# Reshaping a nanobody's interface with an NTF2 family protein

The surface this nanobody covers combines a hydrophobic patch, formed by strands and a helix, with loops rich in polar and charged side chains. It belongs to a nuclear transport factor 2 (NTF2) family protein from Nocardiopsaceae. Every structure and binding outcome here comes from computer prediction rather than measurement.

Target: MTVEKEAGPRLDVDTLRHAVEDRDSEAMLSLFTEDAEYELINRNAPPGSPHALHGREEIGAAVRDVFSRDMTHELVSVVIEEDHAAYEELCTYPDGSRVLAIAMLDLTDGRIASCRTIEAWDE

Starting nanobody: QVQLQESGGGLVQAGGSLRLSCAASGNISSNYLYGWYRQAPGKERELVASISSGGSTIYADSVKGRFTISRDNAKNTVYLQMNSLKPEDTAVYYCAAQRAGLFVIFRTDTKYYDYWGQGTQVTVSS

In silico complex, binder last:
């Protein structure tokens, strides 16, 4: 007797890579649920006062701003599970200054329901 | 290191206009968020306007519709166009810069700004 375990949808890594590396805001937003929650922690938004975005509209405004900047993005690594994912992104400005970000994702039906990103950057 | 130098201040009659400039030098890049702050005698330094490298802006309520912040990334220069000036706009105006991460975070607390100019005086006579 064979029992098949059905796995739910997983994060679409091909779309994520395209969105990140080609700065495609609409592709990036397609990965989020409509009511997704986003939290950013960095030097300017410490854990005691993180920066939060609520829903695709706020996340979309932020993504469009980031992707409009003159910098390159590389999806360095991705770890995928059914209900969770993580990815590492390296962003480089023309002067060589870098931002390294790691995002932890909670997924619903393969789409990002919540995201927490921690980032650090060159001085 | 980043150095910021304001210019364009001066004396102007109420209702007039001034354009402030903030030239950035040193190892500046397009990843900075710039702000204009002002400080009147006996008052705390307050945010006037801020602009991200992507062009997103915020303004203090007291200046909305009268002031416009803009930036020229090729010249590493940020501008504050001040129209319909009032005597209560009299202050020293400071340019400040904050290193931006991936997302823009418009913080008003001065502790989030890494670099400050020396200031330029704006005086609006009645």
């Amino acid at each position: 007797m064979t029992v098949e375990k059905e796995a739910g949808p997983r994060l679409d890594v091909d779309t994520l890579r395209h969105a990140v590396e080609d700065r495609d805001s609409e592709a990036m937003l397609s990965l989020f649920t409509e009511d997704a929650e986003y939290e950013l922690i960095n030097r300017n938004a410490p854990p005691g006062s993180p920066h939060a975005l609520h829903g695709r509209e706020e996340i979309g405004a932020a993504v469009r701003d980031v992707f409009s900047r003159d910098m390159t993005h590389e999806l360095v690594s991705v770890v995928i599970e059914e209900d969770h994912a993580a990815y590492e992104e390296l962003c480089t400005y023309p002067d060589g200054s870098r931002v390294l970000a790691i995002a932890m994702l909670d997924l619903t039906d393969g789409r990002i329901a919540s995201c927490r990103t921690i980032e650090a950057w060159d001085e | 290191q980043v150095q910021l130098q304001e210019s364009g201040g001066g004396l102007v009659q109420a209702g007039g206009s001034l354009r402030l400039s903030c030239a950035a030098s040193g190892n500046i890049s397009s990843n900075y968020l710039y702000g204009w702050y002002r400080q009147a005698p006996g008052k705390e330094r307050e945010l006037v306007a801020s602009i991200s490298s992507g062009g997103s802006t915020i303004y203090a309520d007291s200046v909305k519709g009268r002031f416009t912040i803009s930036r020229d990334n090729a010249k590493n220069t940020v501008y504050l166009q001040m129209n319909s000036l009032k005597p209560e706009d009299t202050a020293v105006y400071y340019c400040a810069a904050q290193r931006a991460g991936l997302f823009v975070i418009f913080r008003t607390d001065t502790k989030y700004y890494d670099y400050w100019g020396q200031g330029t005086q704006v005086t609006v006579s009645s």

Numbering runs sequentially along each chain, without an antibody scheme. Each candidate is built from and compared with the working design, the best so far.

## 1. S29D+L102I+Y112F

In CDR1, Ser29 grazes the target's Asp95. In CDR3, Leu102 packs against target Cys91, Val99, Ala101 and Glu119, while Tyr112 rests on target Asn44.

The candidate is less likely to bind, by the model, and is dropped. It has no reliable pose, so contacts cannot explain the loss.

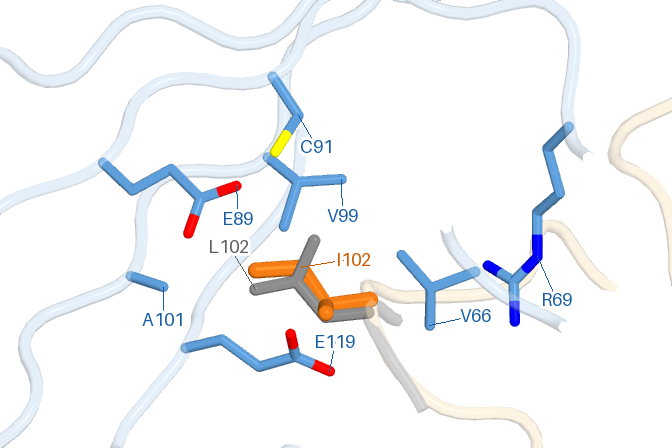
L102I near target Cys91, Val99 and Glu119, with the old side chain gray, the new one orange and target residues blue. Each close-up shows one of several predicted models, with close polar atoms joined by dashes; the text follows the consensus of the predictions, so the two can differ.

## 2. G54L+I105T

Gly54 in CDR2 lies lightly against target Asp65, Ser68 and Arg69. Ile105 in CDR3 packs on target Leu40 and His51.

These changes are expected to hurt and are discarded. No dependable pose emerges, though threonine might offer target Leu40 too little hydrophobic surface.

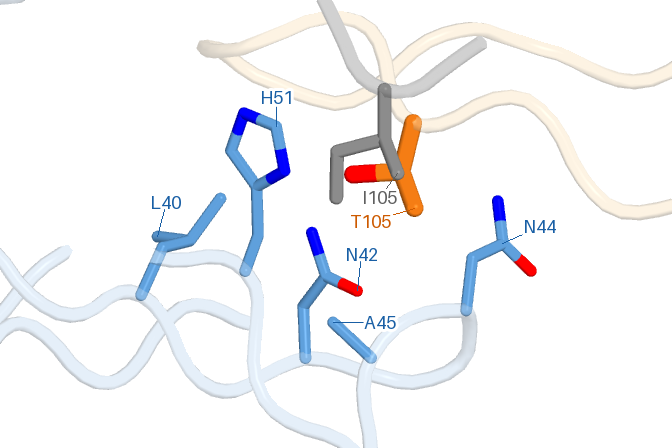
I105T with target Leu40 and His51.

## 3. S29R+R99H

Ser29 only brushes the target. Arg99 in CDR3 packs on target Trp121 and hydrogen-bonds to target Asn44, Ser97 and the Asp122 backbone.

The pair is expected to help and enters the working design. Arg29 reaches target Ser97 and bonds to the backbone of target Glu123. His99 keeps the backbone bond to Asn44 and packs on the target's Trp121 and Glu123. Sharing this acidic chain end between two loops may be favorable, but neither change is tested alone.

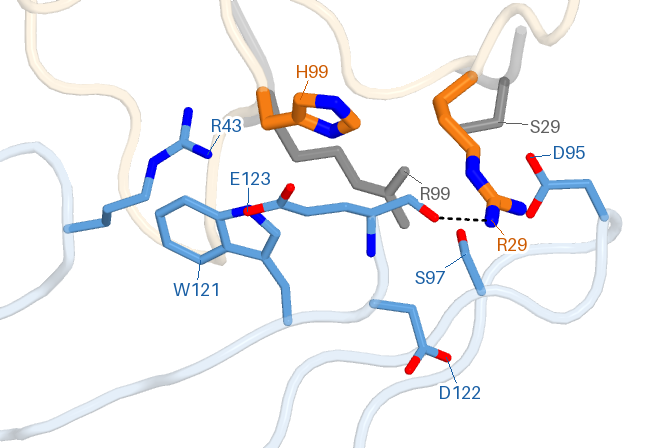
R99H and S29R with target Ser97, Trp121 and Glu123.

## 4. L102N

Leu102 now packs on target Val66, Met71, Cys91 and Val99, with backbone hydrogen bonds to target Arg69 and Glu119.

By the model, this candidate is more likely to bind, so Asn102 stays. It gives up Met71, retains the other contacts and adds a hydrogen bond to target Tyr93. This largely hydrophobic site apparently rewards a side chain that can also pair with the tyrosine hydroxyl.

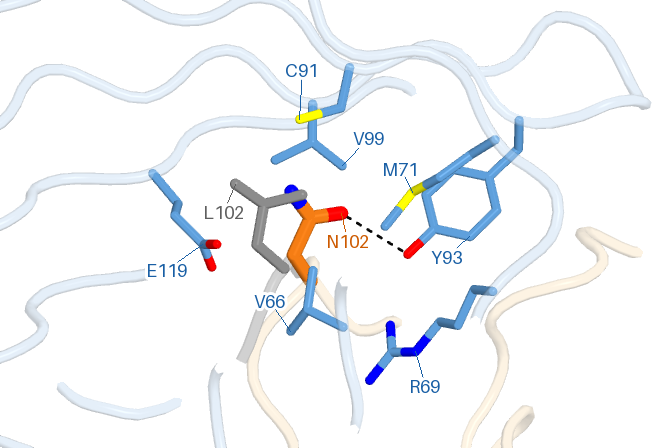
L102N among target Val66, Met71, Tyr93 and Val99.

## 5. S30R+Y112L+D114G

Ser30 in CDR1 hydrogen-bonds to target Asp95. In CDR3, Tyr112 packs on target Asn44 and Pro46, and Asp114 forms a salt bridge with target Arg43.

The combination is expected to hurt badly and is rejected. Arg30 trades its Asp95 bonds for packing on target Tyr93, Leu112 scarcely reaches Asn44, and Gly114 loses the salt bridge. These losses probably outweigh the hydrogen bonds that CDR2 gains.

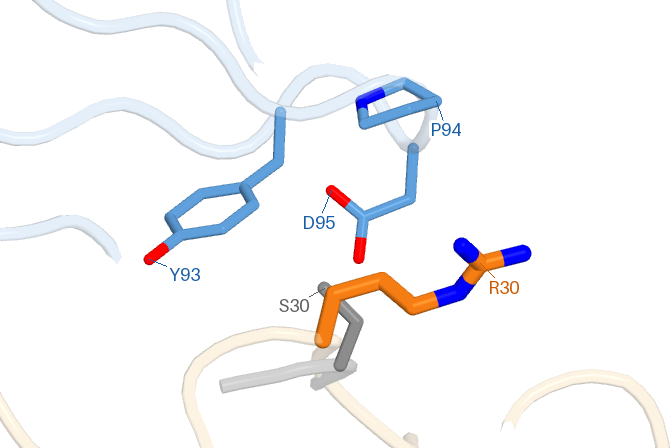
S30R beside target Tyr93 and Asp95.

## 6. S30T+G54S+S56I

Ser30 bonds to target Asp95 through its side chain and backbone. In CDR2, Gly54 has no stable contact and Ser56 just brushes target Asp65.

The candidate is more likely to bind, by the model, and becomes the working design. Thr30 preserves the Asp95 bonds and packs on target Tyr93. Ser54 hydrogen-bonds to Asp65, and Ile56 packs against it. The binder's Asn31 also gains bonds to target Arg69 and Tyr93. Adding contacts while keeping existing ones may explain the joint gain.

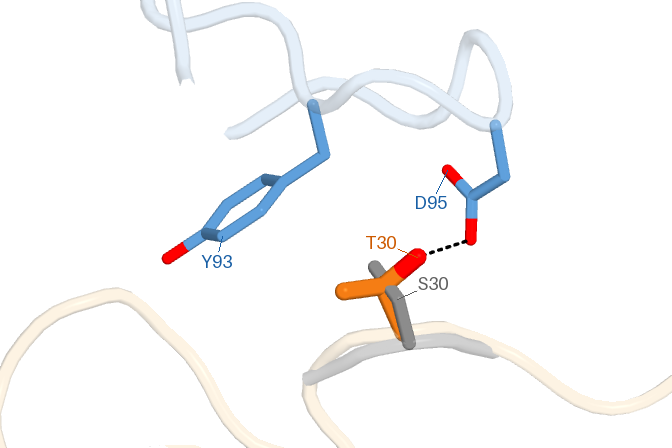
S30T with target Tyr93 and Asp95.

## 7. I56Y+H99N+R107K

Ile56 rests on target Asp65, and His99 on target Trp121 and Glu123. Arg107 in CDR3 hydrogen-bonds to target Ser49 and the Asn44 backbone.

Together the changes are expected to hurt, and none is kept. Tyr56 still packs on Asp65, Asn99 swaps packing for hydrogen bonds, and Lys107 hardly meets its partners. Lysine keeps the charge but lacks arginine's broad array of hydrogen-bond donors, one plausible cost.

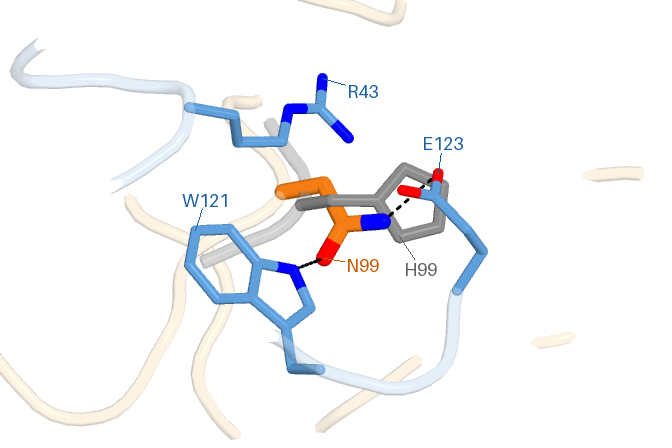
H99N beside target Trp121 and Glu123.

## 8. G101A+R107L

Gly101 in CDR3 sits close to target Arg69, Tyr93, Val99, Glu119 and Trp121, touching them lightly. Arg107 bonds to the target loop carrying Asn44 and Ser49.

This candidate is far less likely to bind, by the model, and is set aside. With no trustworthy pose, causes are speculative: alanine may crowd a tight space, and leucine's side chain cannot hydrogen-bond.

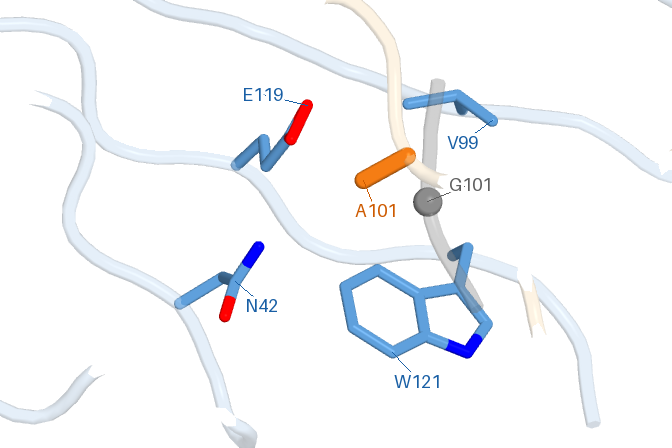
G101A near target Val99, Glu119 and Trp121.

## 9. Y112F+D114R

Tyr112 packs on target Asn44, and Asp114 pairs with target Arg43.

The changes are expected to hurt, so the working design stands. Phe112 still packs on Asn44, while Arg114 forms a salt bridge with target Glu123 instead. The binder's Gln98 loses its packing on Asn44, and its Asn31 loses the bond to target Arg69. The new charge pair may be a poor substitute for the old.

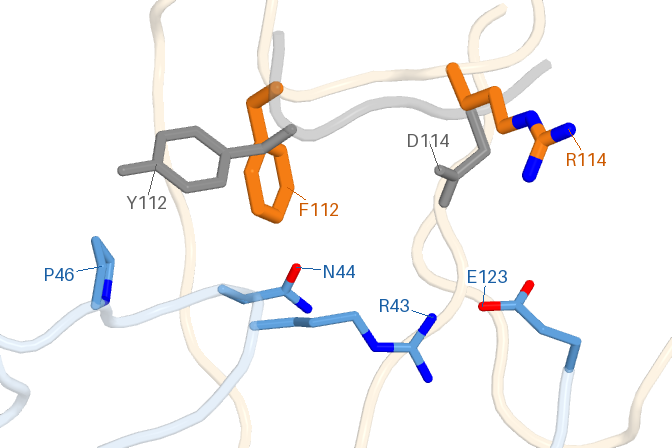
Y112F and D114R with target Arg43, Asn44 and Glu123.

## 10. Q98R+H99R+N102L

Gln98 in CDR3 packs on and bonds to target Asn44. His99 lies against target Trp121 and Glu123, and Asn102 bonds to target Tyr93.

By the model, binding becomes less likely, and the candidate is dropped. Arg98 keeps the bond but loses the packing, while Arg99 adds bonds to the target's backbone. Leu102 regains target Met71, but both it and the binder's Asn31 lack bonds to Tyr93. This fits the earlier preference for asparagine at 102, without isolating it.

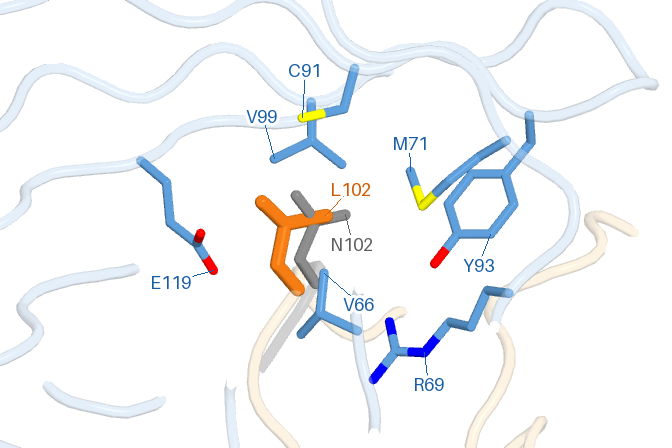
N102L among target Met71, Tyr93 and Val99.

## 11. I28V+Y32M+A100G

In CDR1, Ile28 grazes target Asp95 and Tyr32 has no lasting target contact. Ala100 in CDR3 skims target Asn44 and Trp121.

The trio is expected to help and is carried forward. The new residues touch the target as little as the old, although the binder's Tyr112 regains packing on target Pro46. Contacts explain little here; the loops may simply settle more easily.

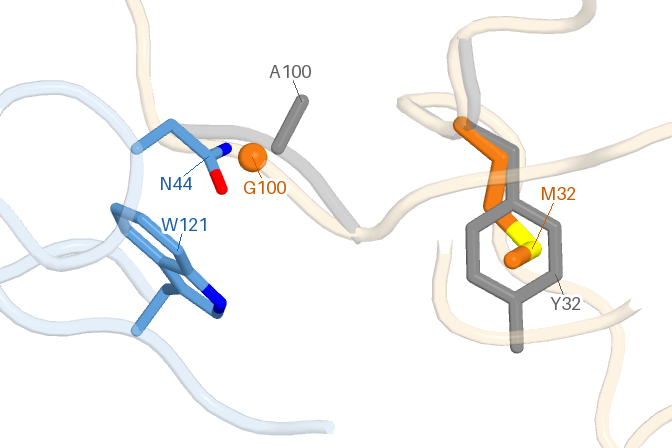
A100G and Y32M, with target Asn44 and Trp121.

## 12. N102D+F103Y+D114G

Asn102 bonds to target Tyr93, and Asp114 pairs with target Arg43. Phe103 in CDR3 nestles among target Tyr38, Leu40, Leu53, Ala62 and Val66.

A large drop in the modelled likelihood of binding rules this candidate out. Asp102 keeps the Tyr93 bond but puts negative charge near target Glu89 and Glu119. Tyr103 bonds to Tyr38 and loses Leu53, while Gly114 forfeits the salt bridge. Any of these could contribute.

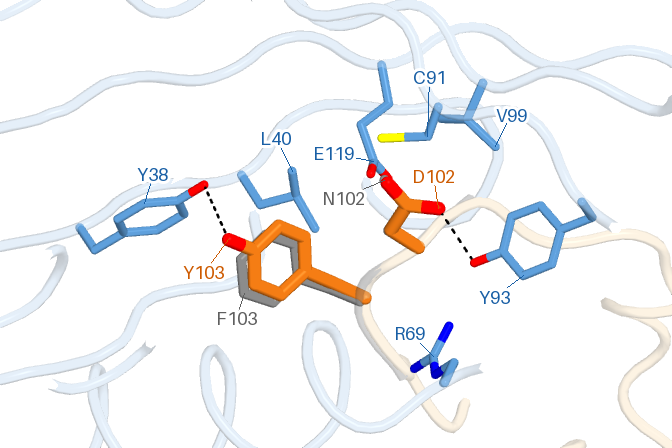
N102D and F103Y with target Tyr38, Leu40, Tyr93 and Glu119.

## 13. N102D

Asn102 packs on target Val66 and Val99 and bonds to target Arg69, Tyr93 and Glu119.

The change is expected to make little difference, and asparagine remains. Aspartate preserves these contacts, including the Tyr93 bond, despite the nearby acids. The previous candidate's loss therefore probably involves F103Y, D114G or both.

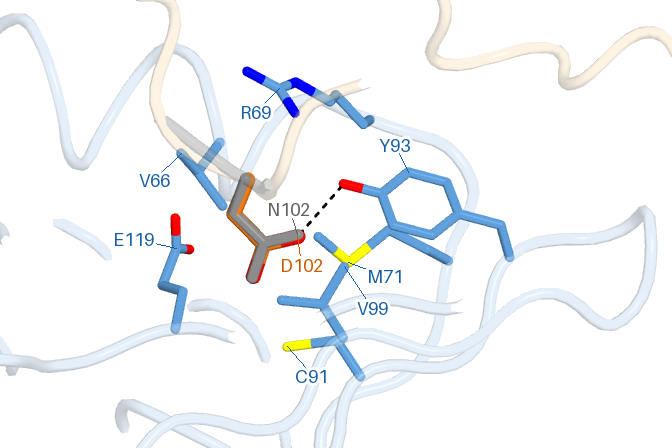
N102D with target Val66, Tyr93 and Glu119.

## 14. F103Y+Y112I

Phe103 occupies the hydrophobic patch around target Leu40 and Val66. Tyr112 covers target Asn44 and Pro46.

The candidate is much less likely to bind, by the model, and is not kept. Tyr103 loses its packing and Ile112 only grazes Asn44. The binder's His99 and Ile105 also lose contacts, suggesting that CDR3 shifts. The added hydroxyl may fit the patch poorly, though losing the ring at 112 could also matter.

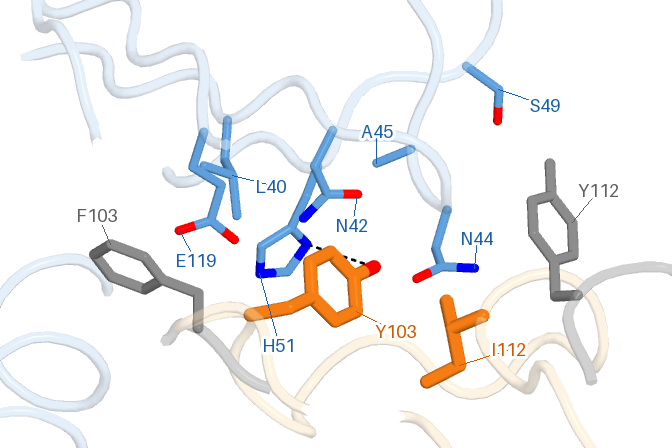
F103Y and Y112I with target Leu40, Asn44 and His51.

## 15. V28I+V104I+D114F

Val28 brushes target Asp95, and Val104 in CDR3 brushes target His51, Asp65 and Arg69. Asp114 holds its salt bridge to target Arg43.

These changes are expected to hurt greatly and are abandoned. Both isoleucines stay peripheral, while Phe114 packs on Arg43 without balancing its charge. The missing salt bridge is the likeliest cause, since every candidate replacing Asp114 fares worse, albeit always alongside other changes.

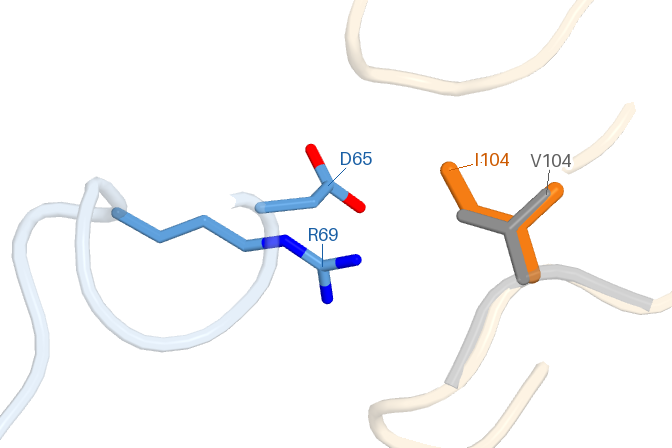
V104I near target Asp65 and Arg69.

## 16. I105R

Ile105 packs on target Leu40 and His51.

By the model, this single change makes binding far less likely, so isoleucine stays. Arg105 keeps His51 but loses Leu40, and the binder's Tyr112 slips off target Pro46. The site appears to need a compact hydrophobic side chain, which would also fit the result with I105T.

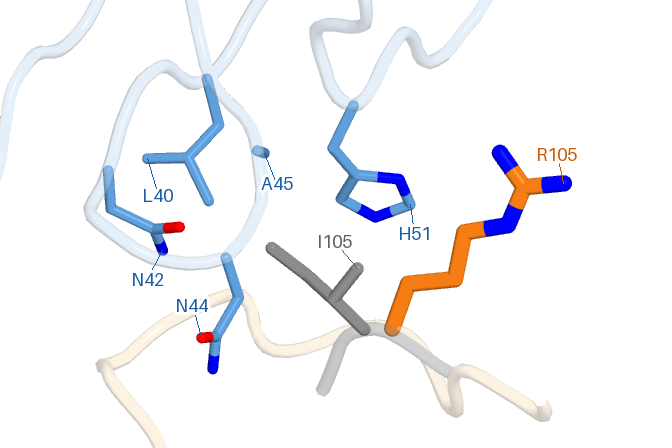
I105R with target Leu40 and His51.

## 17. N31W

Asn31 in CDR1 packs on and hydrogen-bonds to target Tyr93.

Tryptophan is expected to hurt and is not adopted. It spreads across target Tyr93, Asp95 and Ser97, but the binder's positions 31 and 102 lose their bonds to Tyr93, and its Thr30 loses the backbone bond to Asp95. Extra bulk seems to disrupt a useful polar network.

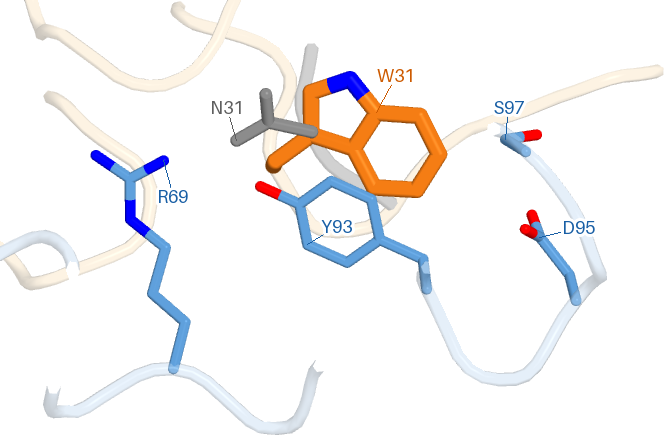
N31W with target Tyr93, Asp95 and Ser97.

## What this target wants from a binder

The best design is candidate 11, carrying I28V+S29R+S30T+Y32M+G54S+S56I+R99H+A100G+L102N. Its predicted interface is confident, and by the model it is far more likely to bind than the starting nanobody.

Final nanobody: QVQLQESGGGLVQAGGSLRLSCAASGNVRTNMLYGWYRQAPGKERELVASISSSGITIYADSVKGRFTISRDNAKNTVYLQMNSLKPEDTAVYYCAAQHGGNFVIFRTDTKYYDYWGQGTQVTVSS

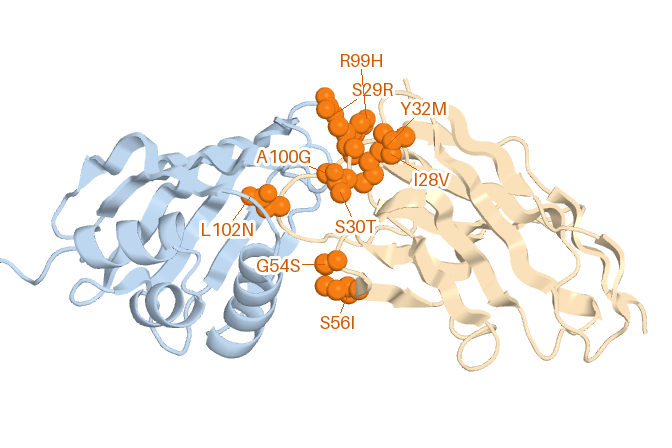
The whole final complex, with the target pale blue, the binder pale orange and side chains that differ from the start as orange spheres.

The predictions favor hydrophobic side chains at binder positions 103 and 105, with phenylalanine and isoleucine covering the patch around target Leu40. Target Tyr93 and Asp95 suit small hydrogen-bonding partners: the binder's Thr30, Asn31 and Asn102, with aspartate tolerated at 102. Single changes support the choices at 31, 102 and 105; the others rest on combined changes.

Along the target's Arg43 to Ser49 loop, the predictions favor keeping the binder's Gln98, Arg107, Tyr112 and acidic Asp114. The binder's Arg29 and His99 engage the target's C-terminal end, while its Ser54 and Ile56 meet target Asp65.

They argue against arginine at binder position 105 and a bulky ring at 31 and, less directly, against adding a hydroxyl at 103, enlarging Gly101 or giving up the salt bridge to target Arg43.